User: How does this nanobody sit on its target, a muconolactone isomerase domain-containing protein from Methylibium sp. Pch-M?

Starting nanobody: QVQLVESGGGLVQPGRSLRLSCAASGYTEIPIFTAWYRQAPGKQRELVASIFGESRTNYADSVKGRFTISRDNGKNTVYLQMNSLKPEDTAVYYCNVEFINYWGQGTQVTVSS

Target: MVPGSGGACRRARWQGNPRARAGGDAPKVAASSFRRRPMQVLLHAHLRKPDRMSNQEFFGAWKQESAAVAAGVAAGVIHKVWKVPGRYEVVAIVEVESVEQIDALTHSLPLFKLGYDFMCDFQWTLLGSYEEWSQRLEGLAAG

Backbone model:
């Protein structure tokens, strides 16, 4: 129940497991251990260029979005972002603290603020730690 | 219409502190993202500090441990506390919200002996 109170990146802790079991009563949780862990979410963003929209308008709107993406990367909100060759499609790994922040972030982006949301299809997929899953597999396989 | 007003800059000696304020109006909701940028003469504007959501902060390496970004949602104001100021912190400081491509006049910070 109580993870170590250690930091944001959990990969290193997997190998050096410090979780000696507490005996007796339910684990105590310090105030700092109530801090929500960031969730990694995968964004698949598809833009569909409307038939009547000029290339100048379409790519101009995307240019504004791209500047916001760069700011998000610099701020650590966007961990990684890729453009899918041959399609108007972007894939990104984003960190948020809650599902409510997905809508807040989406609405803050230029394509949505400027009213181009009608051409956007954003799909968000929550991602879990594979290391944590691997740990769980030991118990599940034992049966 | 969003309006941003930066204030709190000035001339200070190295090692001193300043607190910058960014008052935002025209928002009906608390911005998900607010950031401070700075631009020194002849340099490109660079991200200094940002706050995402309620408490998730990020800092440029050059200011980590010296600068703190914070938010007062009751006053719709974002602050940048700048401690242990160095001459290389001299710049015009700008705030920005929700990734908009709009920049005000900024507030000048000069750190000089």
């Amino acid at each position: 129940m109580v993870p170590g109170s250690g930091g944001a990146c959990r990969r290193a802790r997997w190998q050096g497991n410090p979780r000696a079991r507490a005996g007796g009563d339910a684990p105590k949780v310090a105030a700092s251990s109530f801090r929500r862990r960031p969730m990694q979410v995968l964004l698949h963003a598809h833009l569909r260029k409307p038939d009547r929209m000029s290339n100048q308008e379409f790519f101009g709107a995307w240019k504004q979005e791209s500047a916001a993406v760069a700011a998000g990367v610099a701020a650590g909100v966007i961990h990684k972002v890729w453009k899918v060759p041959g399609r108007y499609e972007v894939v990104a790994i984003v960190e948020v603290e809650s599902v409510e922040q997905i809508d807040a972030l989406t609405h803050s982006l230029p394509l949505f603020k400027l009213g181009y949301d009608f051409m956007c299809d954003f799909q968000w997929t929550l991602l879990g730690s594979y290391e944590e899953w691997s740990q769980r597999l030991e118990g599940l396989a034992a049966g | 219409q969003v309006q941003l007003v930066e204030s709190g800059g000035g001339l200070v000696q190295p090692g001193r502190s300043l607190r910058l304020s960014c008052a935002a109006s025209g928002y009906t909701e608390i911005p998900i993202f607010t950031a401070w940028y700075r631009q020194a003469p002849g340099k490109q504007r660079e991200l200094v500090a940002s706050i995402f959501g309620e408490s998730r902060t990020n800092y440029a390496d050059s200011v980590k441990g010296r600068f703190t970004i914070s938010r007062d949602n009751g006053k719709n104001t974002v602050y940048l506390q700048m401690n242990s100021l160095k001459p290389e912190d001299t710049a015009v400081y700008y705030c920005n919200v929700e990734f908009i491509n709009y920049w005000g006049q900024g507030t000048q910070v000069t750190v000089s002996s």

Model: It rests mainly against helices. Numbering each chain sequentially, the binder's Phe33 (CDR1), Phe52 (CDR2) and Phe99 (CDR3) cover a largely nonpolar surface, while its Arg56 and Glu98 form salt bridges with target Glu95 and Lys113. All structures and outcomes here come from computational prediction, not measurement. The reference, meaning the best design so far, is initially this one.

User: The first trial changes binder Phe33 to His and Phe99 to Ile. Phe33 touches target Ala75, and Phe99 meets target Ala68, Ala71 and Leu105. Does the variant bind more tightly?

Model: No, predicted binding is far weaker, with no reliable placement. Losing nonpolar coverage may be responsible, though the replacements cannot be judged separately.

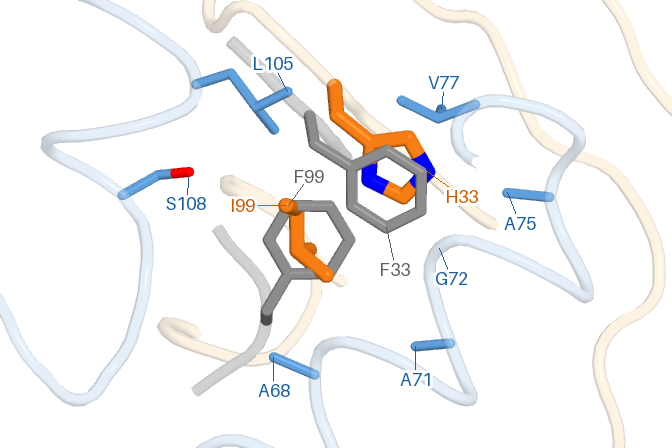
Phe33 to His and Phe99 to Ile, old side chains gray and new orange, with target Ala68, Ala71, Ala75 and Leu105 in blue. Only one of the repeated predictions is pictured each time, with dashes for its possible hydrogen bonds; a bond that most other predictions lack is treated as absent in the text.

User: Evaluate binder Arg56 to Leu with Asn58 to Lys. Besides its salt bridge, Arg56 hydrogen-bonds to the target backbone at Gly76 and Glu95, as Asn58 does at Ala74 and Ala75.

Model: A much worse binder is predicted, and its position is uncertain. Leucine cannot supply arginine's charge or hydrogen bonds, which probably contributes.

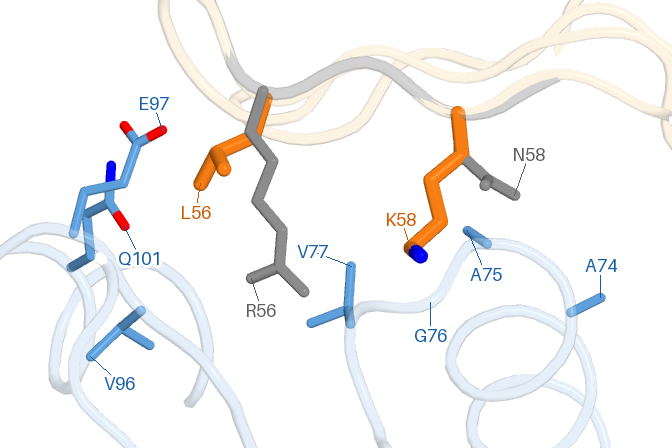
Arg56 to Leu and Asn58 to Lys, overlaid on the reference pose near target Ala74, Ala75 and Gly76.

User: Binder Gly53 and Ser55 graze target Gln101 and Glu97, respectively. What follows from Gly53 to Thr with Ser55 to Tyr?

Model: Modelled binding becomes far weaker. No dependable contacts emerge to explain it, but larger side chains might distort CDR2.

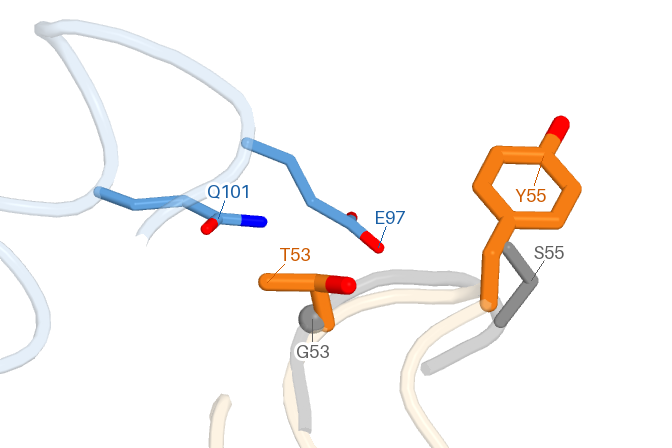
Gly53 to Thr and Ser55 to Tyr, overlaid on the reference pose near target Glu97 and Gln101.

User: Is the binder stronger with Phe52 to Tyr and Phe99 to Leu? Phe52 lies against target Val77, Val96, Gln101 and Leu105, and Phe99 against target Ala68, Ala71 and Leu105.

Model: No, it is predicted to be weaker, without a settled pose. Tyrosine's hydroxyl may suit the valines poorly, and leucine may cover less surface than a ring.

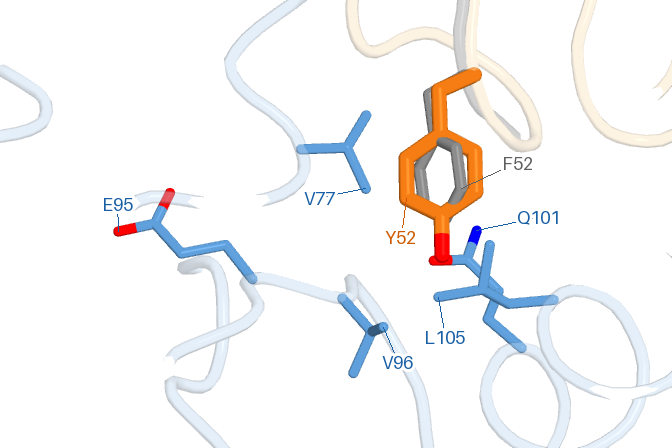
Phe52 to Tyr, overlaid on the reference pose near target Val77, Val96 and Leu105.

User: Do binder Phe52 to Met and Asn58 to Ser tighten binding? These replace the ring on the target's valines and the amide bonded to its backbone.

Model: No, computed binding is weaker. Met52 keeps the ring's neighbours, while Ser58 touches target Ala75 without the hydrogen bonds. Their loss, or methionine's flexibility, could explain the decline.

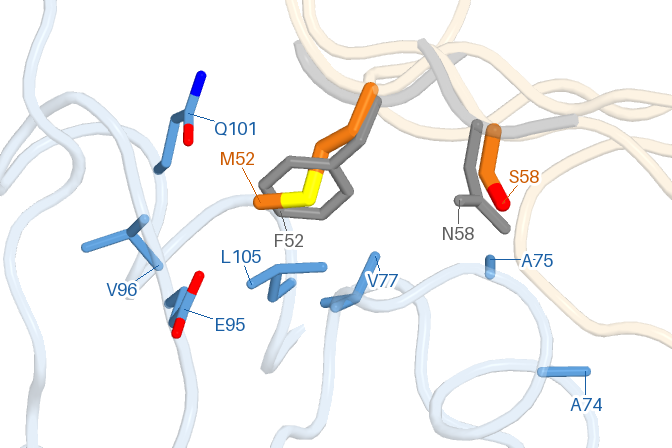
Phe52 to Met and Asn58 to Ser near target Ala75, Val77 and Val96.

User: Take binder Ser55 to Gln, at the light contact with target Glu97, and Asn58 to His, at the bonds to target Ala74 and Ala75. Better, worse or equivalent?

Model: About equivalent in the prediction, so neither is kept. Gln55 still grazes Glu97. His58 touches Ala75 and hydrogen-bonds to the Ala74 backbone, apparently doing much of asparagine's job.

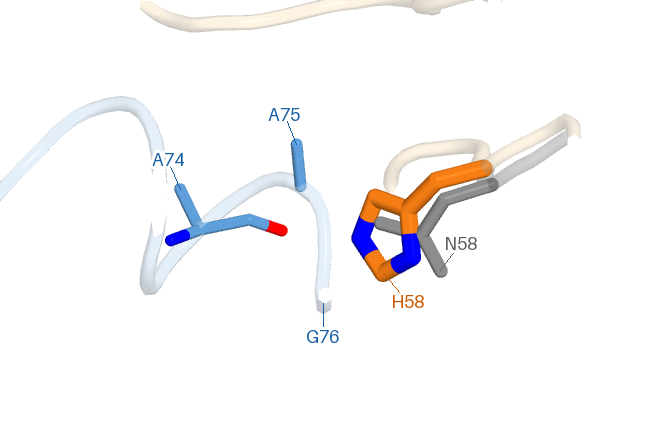
Asn58 to His beside target Ala74, Ala75 and Gly76.

User: What do binder Thr34 to Met and Ser55 to Asn do? Thr34 has no lasting target contact, and Ser55 only brushes target Glu97.

Model: Predicted binding becomes stronger, and both replacements enter the reference. Neither new residue touches the target consistently, so the contacts leave the gain unexplained.

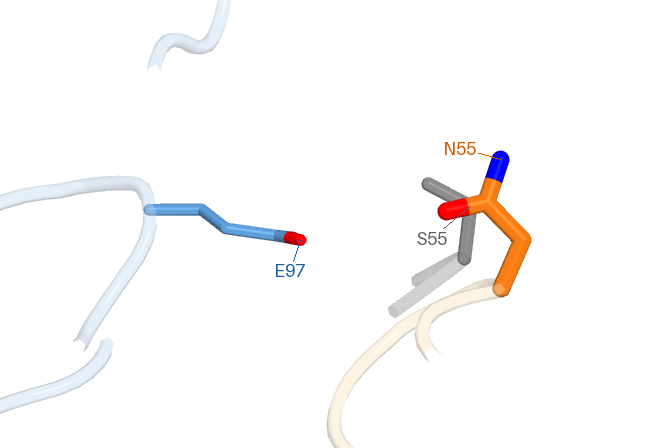
Ser55 to Asn near target Glu97.

User: Is the binder stronger with Ser50 to Thr and Phe52 to Gly? Ser50 skims target Ala75, and Phe52 now rests on target Val77, Val96 and Gln101.

Model: No, it is expected to be far weaker, with no convincing pose. Glycine removes the ring entirely, probably leaving a gap over the valines.

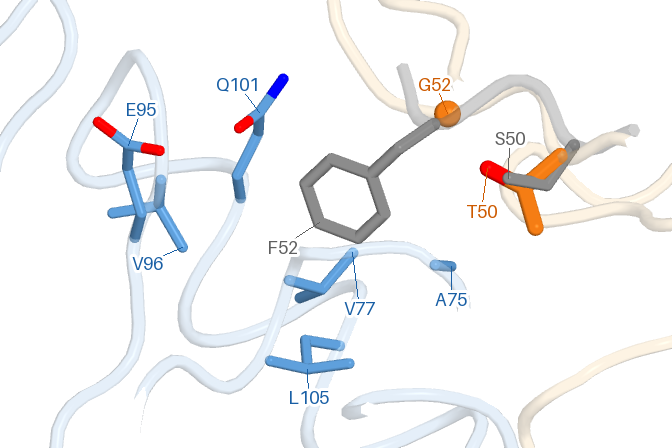
Ser50 to Thr and Phe52 to Gly, overlaid on the reference pose near target Ala75, Val77 and Val96.

User: Does binding tighten with binder Phe52 to Val and Arg56 to Lys, replacing that same ring and the arginine bonded to target Gly76 and Glu95?

Model: No, modelled binding is much weaker, and the placement is unreliable. Valine has less reach, and lysine keeps the charge without arginine's hydrogen-bonding geometry. Either could matter.

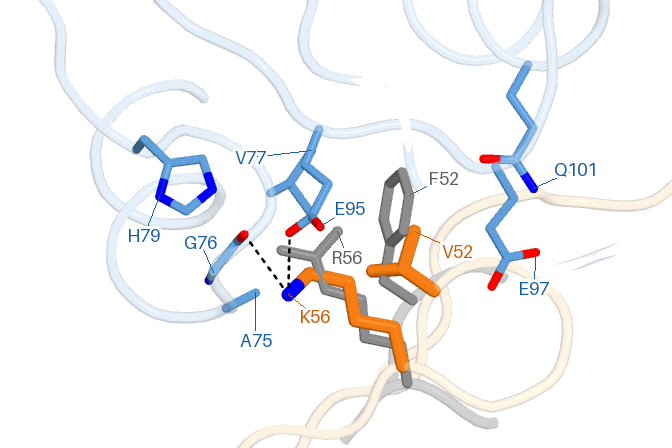
Phe52 to Val and Arg56 to Lys near target Gly76, Val77 and Glu95.

User: Evaluate binder Phe52 to Gln with Glu98 to Tyr. Phe52 covers the target's valines, while Glu98 touches target Ser108 and pairs with Lys113.

Model: A far worse binder is predicted, with no trustworthy arrangement. Plausibly, polar glutamine suits the valines badly, and neutral tyrosine forfeits the salt bridge.

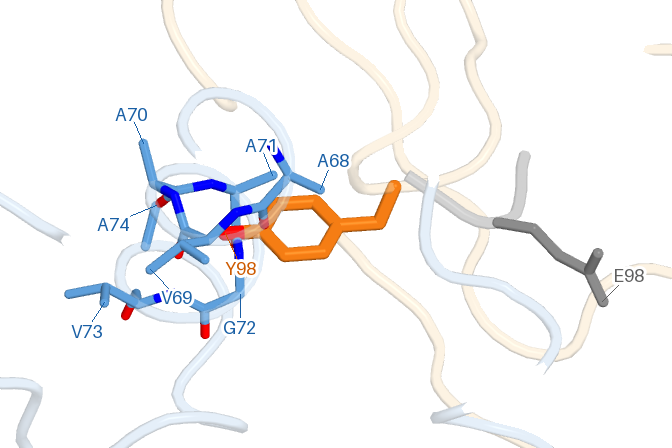
Glu98 to Tyr, overlaid on the reference pose with target Ala68 through Ala74.

User: What follows from binder Phe99 to Thr with Asn101 to Tyr? Phe99 spans target Ala68, Ala71 and Leu105, while Asn101 has no regular partner.

Model: Computed binding becomes weaker. Thr99 reaches only Ala68. Binder Tyr101 meets target Lys113 and Leu114, and binder Ile100 gains target Ala67 and Ala68, but these additions seemingly cannot offset the lost ring.

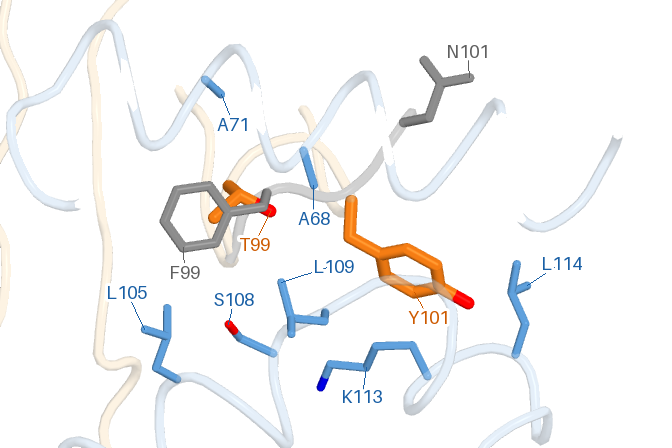
Phe99 to Thr and Asn101 to Tyr near target Ala68, Lys113 and Leu114.

User: Is the binder stronger with Ile100 to Gly and Asn101 to Gln? Ile100 leans on target Lys113, and Asn101 lacks a stable contact.

Model: Yes, it is predicted to be stronger, and both replacements join the reference. Binder Gln101 hydrogen-bonds to the target's Ser108 backbone and rests on its Pro110, while Gly100 just reaches target Ala71. Binder Phe99 gains target Leu109, and binder Tyr102 gains target Lys113. Glycine may let CDR3 resettle while the longer amide reaches the backbone, though neither replacement is tested alone.

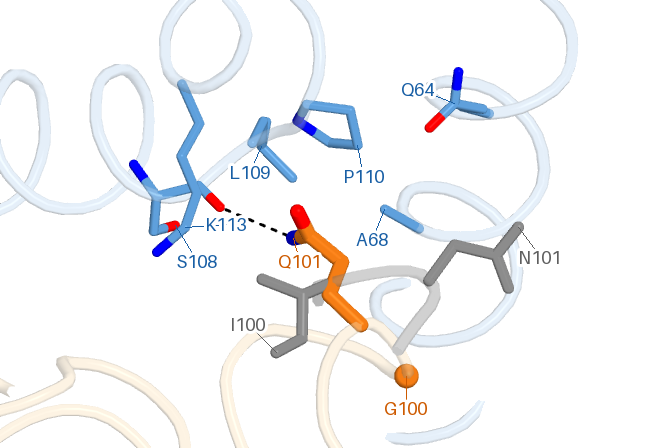
Ile100 to Gly and Asn101 to Gln near target Ser108, Pro110 and Lys113.

User: Binder Tyr27 and Gly53 lightly contact target Lys113 and Gln101, respectively. Do Tyr27 to Thr and Gly53 to Pro tighten binding?

Model: No, expected binding is far weaker, with no clear pose. Such marginal contacts hardly explain that, but proline may forbid a loop shape that glycine allows.

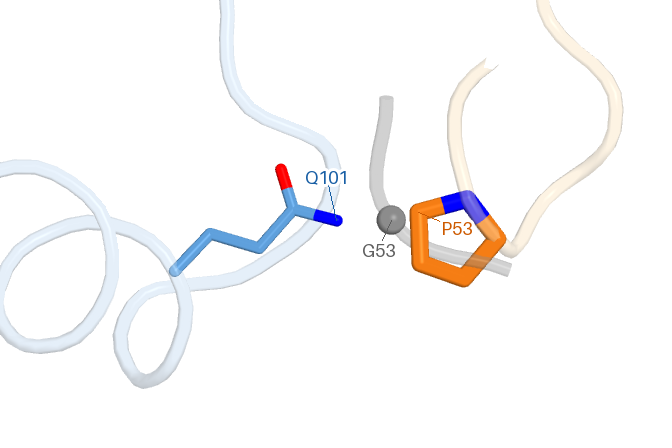
Gly53 to Pro beside target Gln101.

User: Evaluate binder Asn55 to Asp with Phe99 to Leu. Asn55 now grazes target Glu97, and Phe99 covers target Ala68, Ala71, Gly72, Leu105 and Leu109.

Model: A worse binder, by prediction. Leu99 retains only the alanines. Asp55 forms a salt bridge with target Arg36 but sits near the negative Glu97. Reduced packing, repulsion or both may outweigh the new pairing.

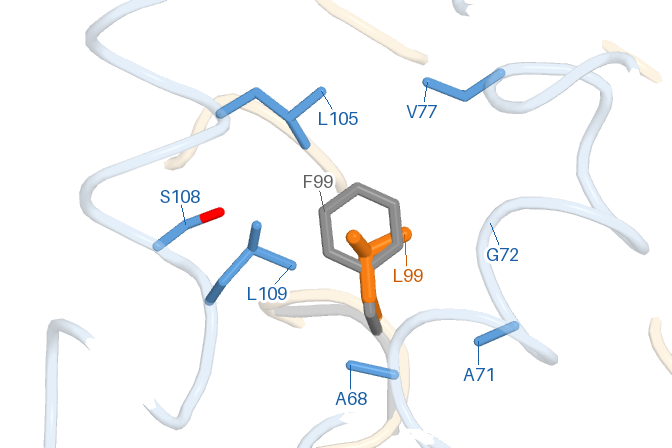
Phe99 to Leu among target Ala68, Ala71, Leu105 and Leu109.

User: What do binder Ile32 to Met and Asn58 to Tyr do? Ile32 contacts target Gln101, Ala104 and Leu105, and Asn58 now simply rests on target Ala75.

Model: Predicted binding becomes much weaker. Met32 keeps its neighbours except Leu105, Tyr58 stays on Ala75, and binder Glu98 loses its packing against target Lys113. The new shapes may shift the binder, though these modest contact changes do not fully explain so large a drop.

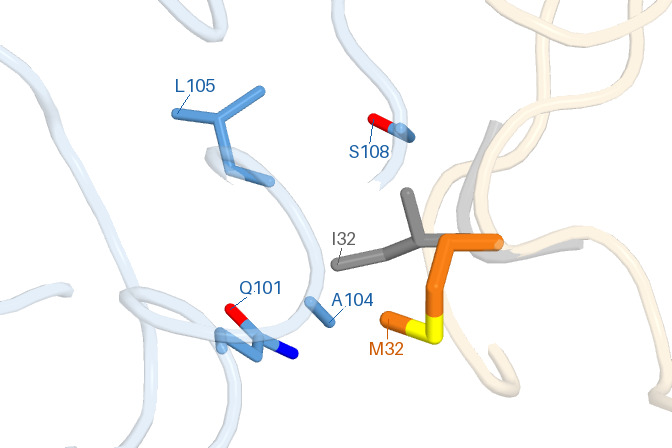
Ile32 to Met near target Gln101, Ala104 and Leu105.

User: Which design is best overall?

Model: The one carrying Thr34 to Met, Ser55 to Asn, Ile100 to Gly and Asn101 to Gln. It is predicted to bind far better than the start, with moderate confidence in the modelled interface.

Its sequence: QVQLVESGGGLVQPGRSLRLSCAASGYTEIPIFMAWYRQAPGKQRELVASIFGENRTNYADSVKGRFTISRDNGKNTVYLQMNSLKPEDTAVYYCNVEFGQYWGQGTQVTVSS

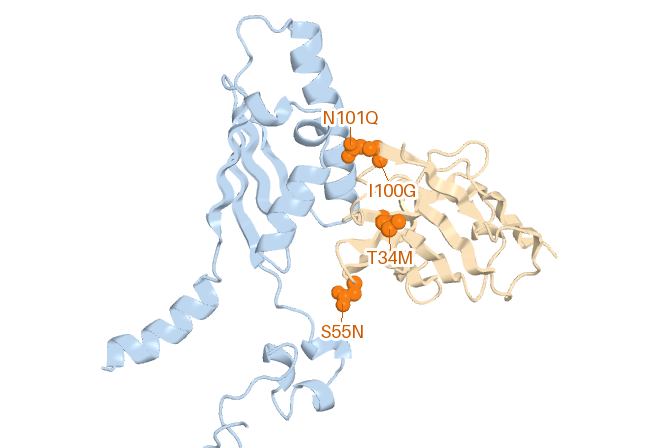
The whole final complex, target pale blue and binder pale orange, with side chains that differ from the start as orange spheres.

User: What does this target want from a binder?

Model: The predictions favor nonpolar coverage flanked by matched charges. Binder Phe52 covers target Val77 and Val96, and binder Phe99 spans the patch around target Ala68, Ala71, Leu105 and Leu109. The binder's Ile32, Phe33 and framework Leu47 extend that coverage, while its Arg56 and Glu98 pair with target Glu95 and Lys113.

In the binder's loops, they favor Gly100 together with Gln101, whose amide reaches the target backbone, and Met34 together with Asn55, for unclear reasons. Position 58 appears to accept asparagine or histidine.

Because replacements come in pairs, individual blame is uncertain. Still, the predictions favor keeping binder Gly53, preserving both salt bridges, and avoiding smaller or more polar side chains at binder positions 52 and 99.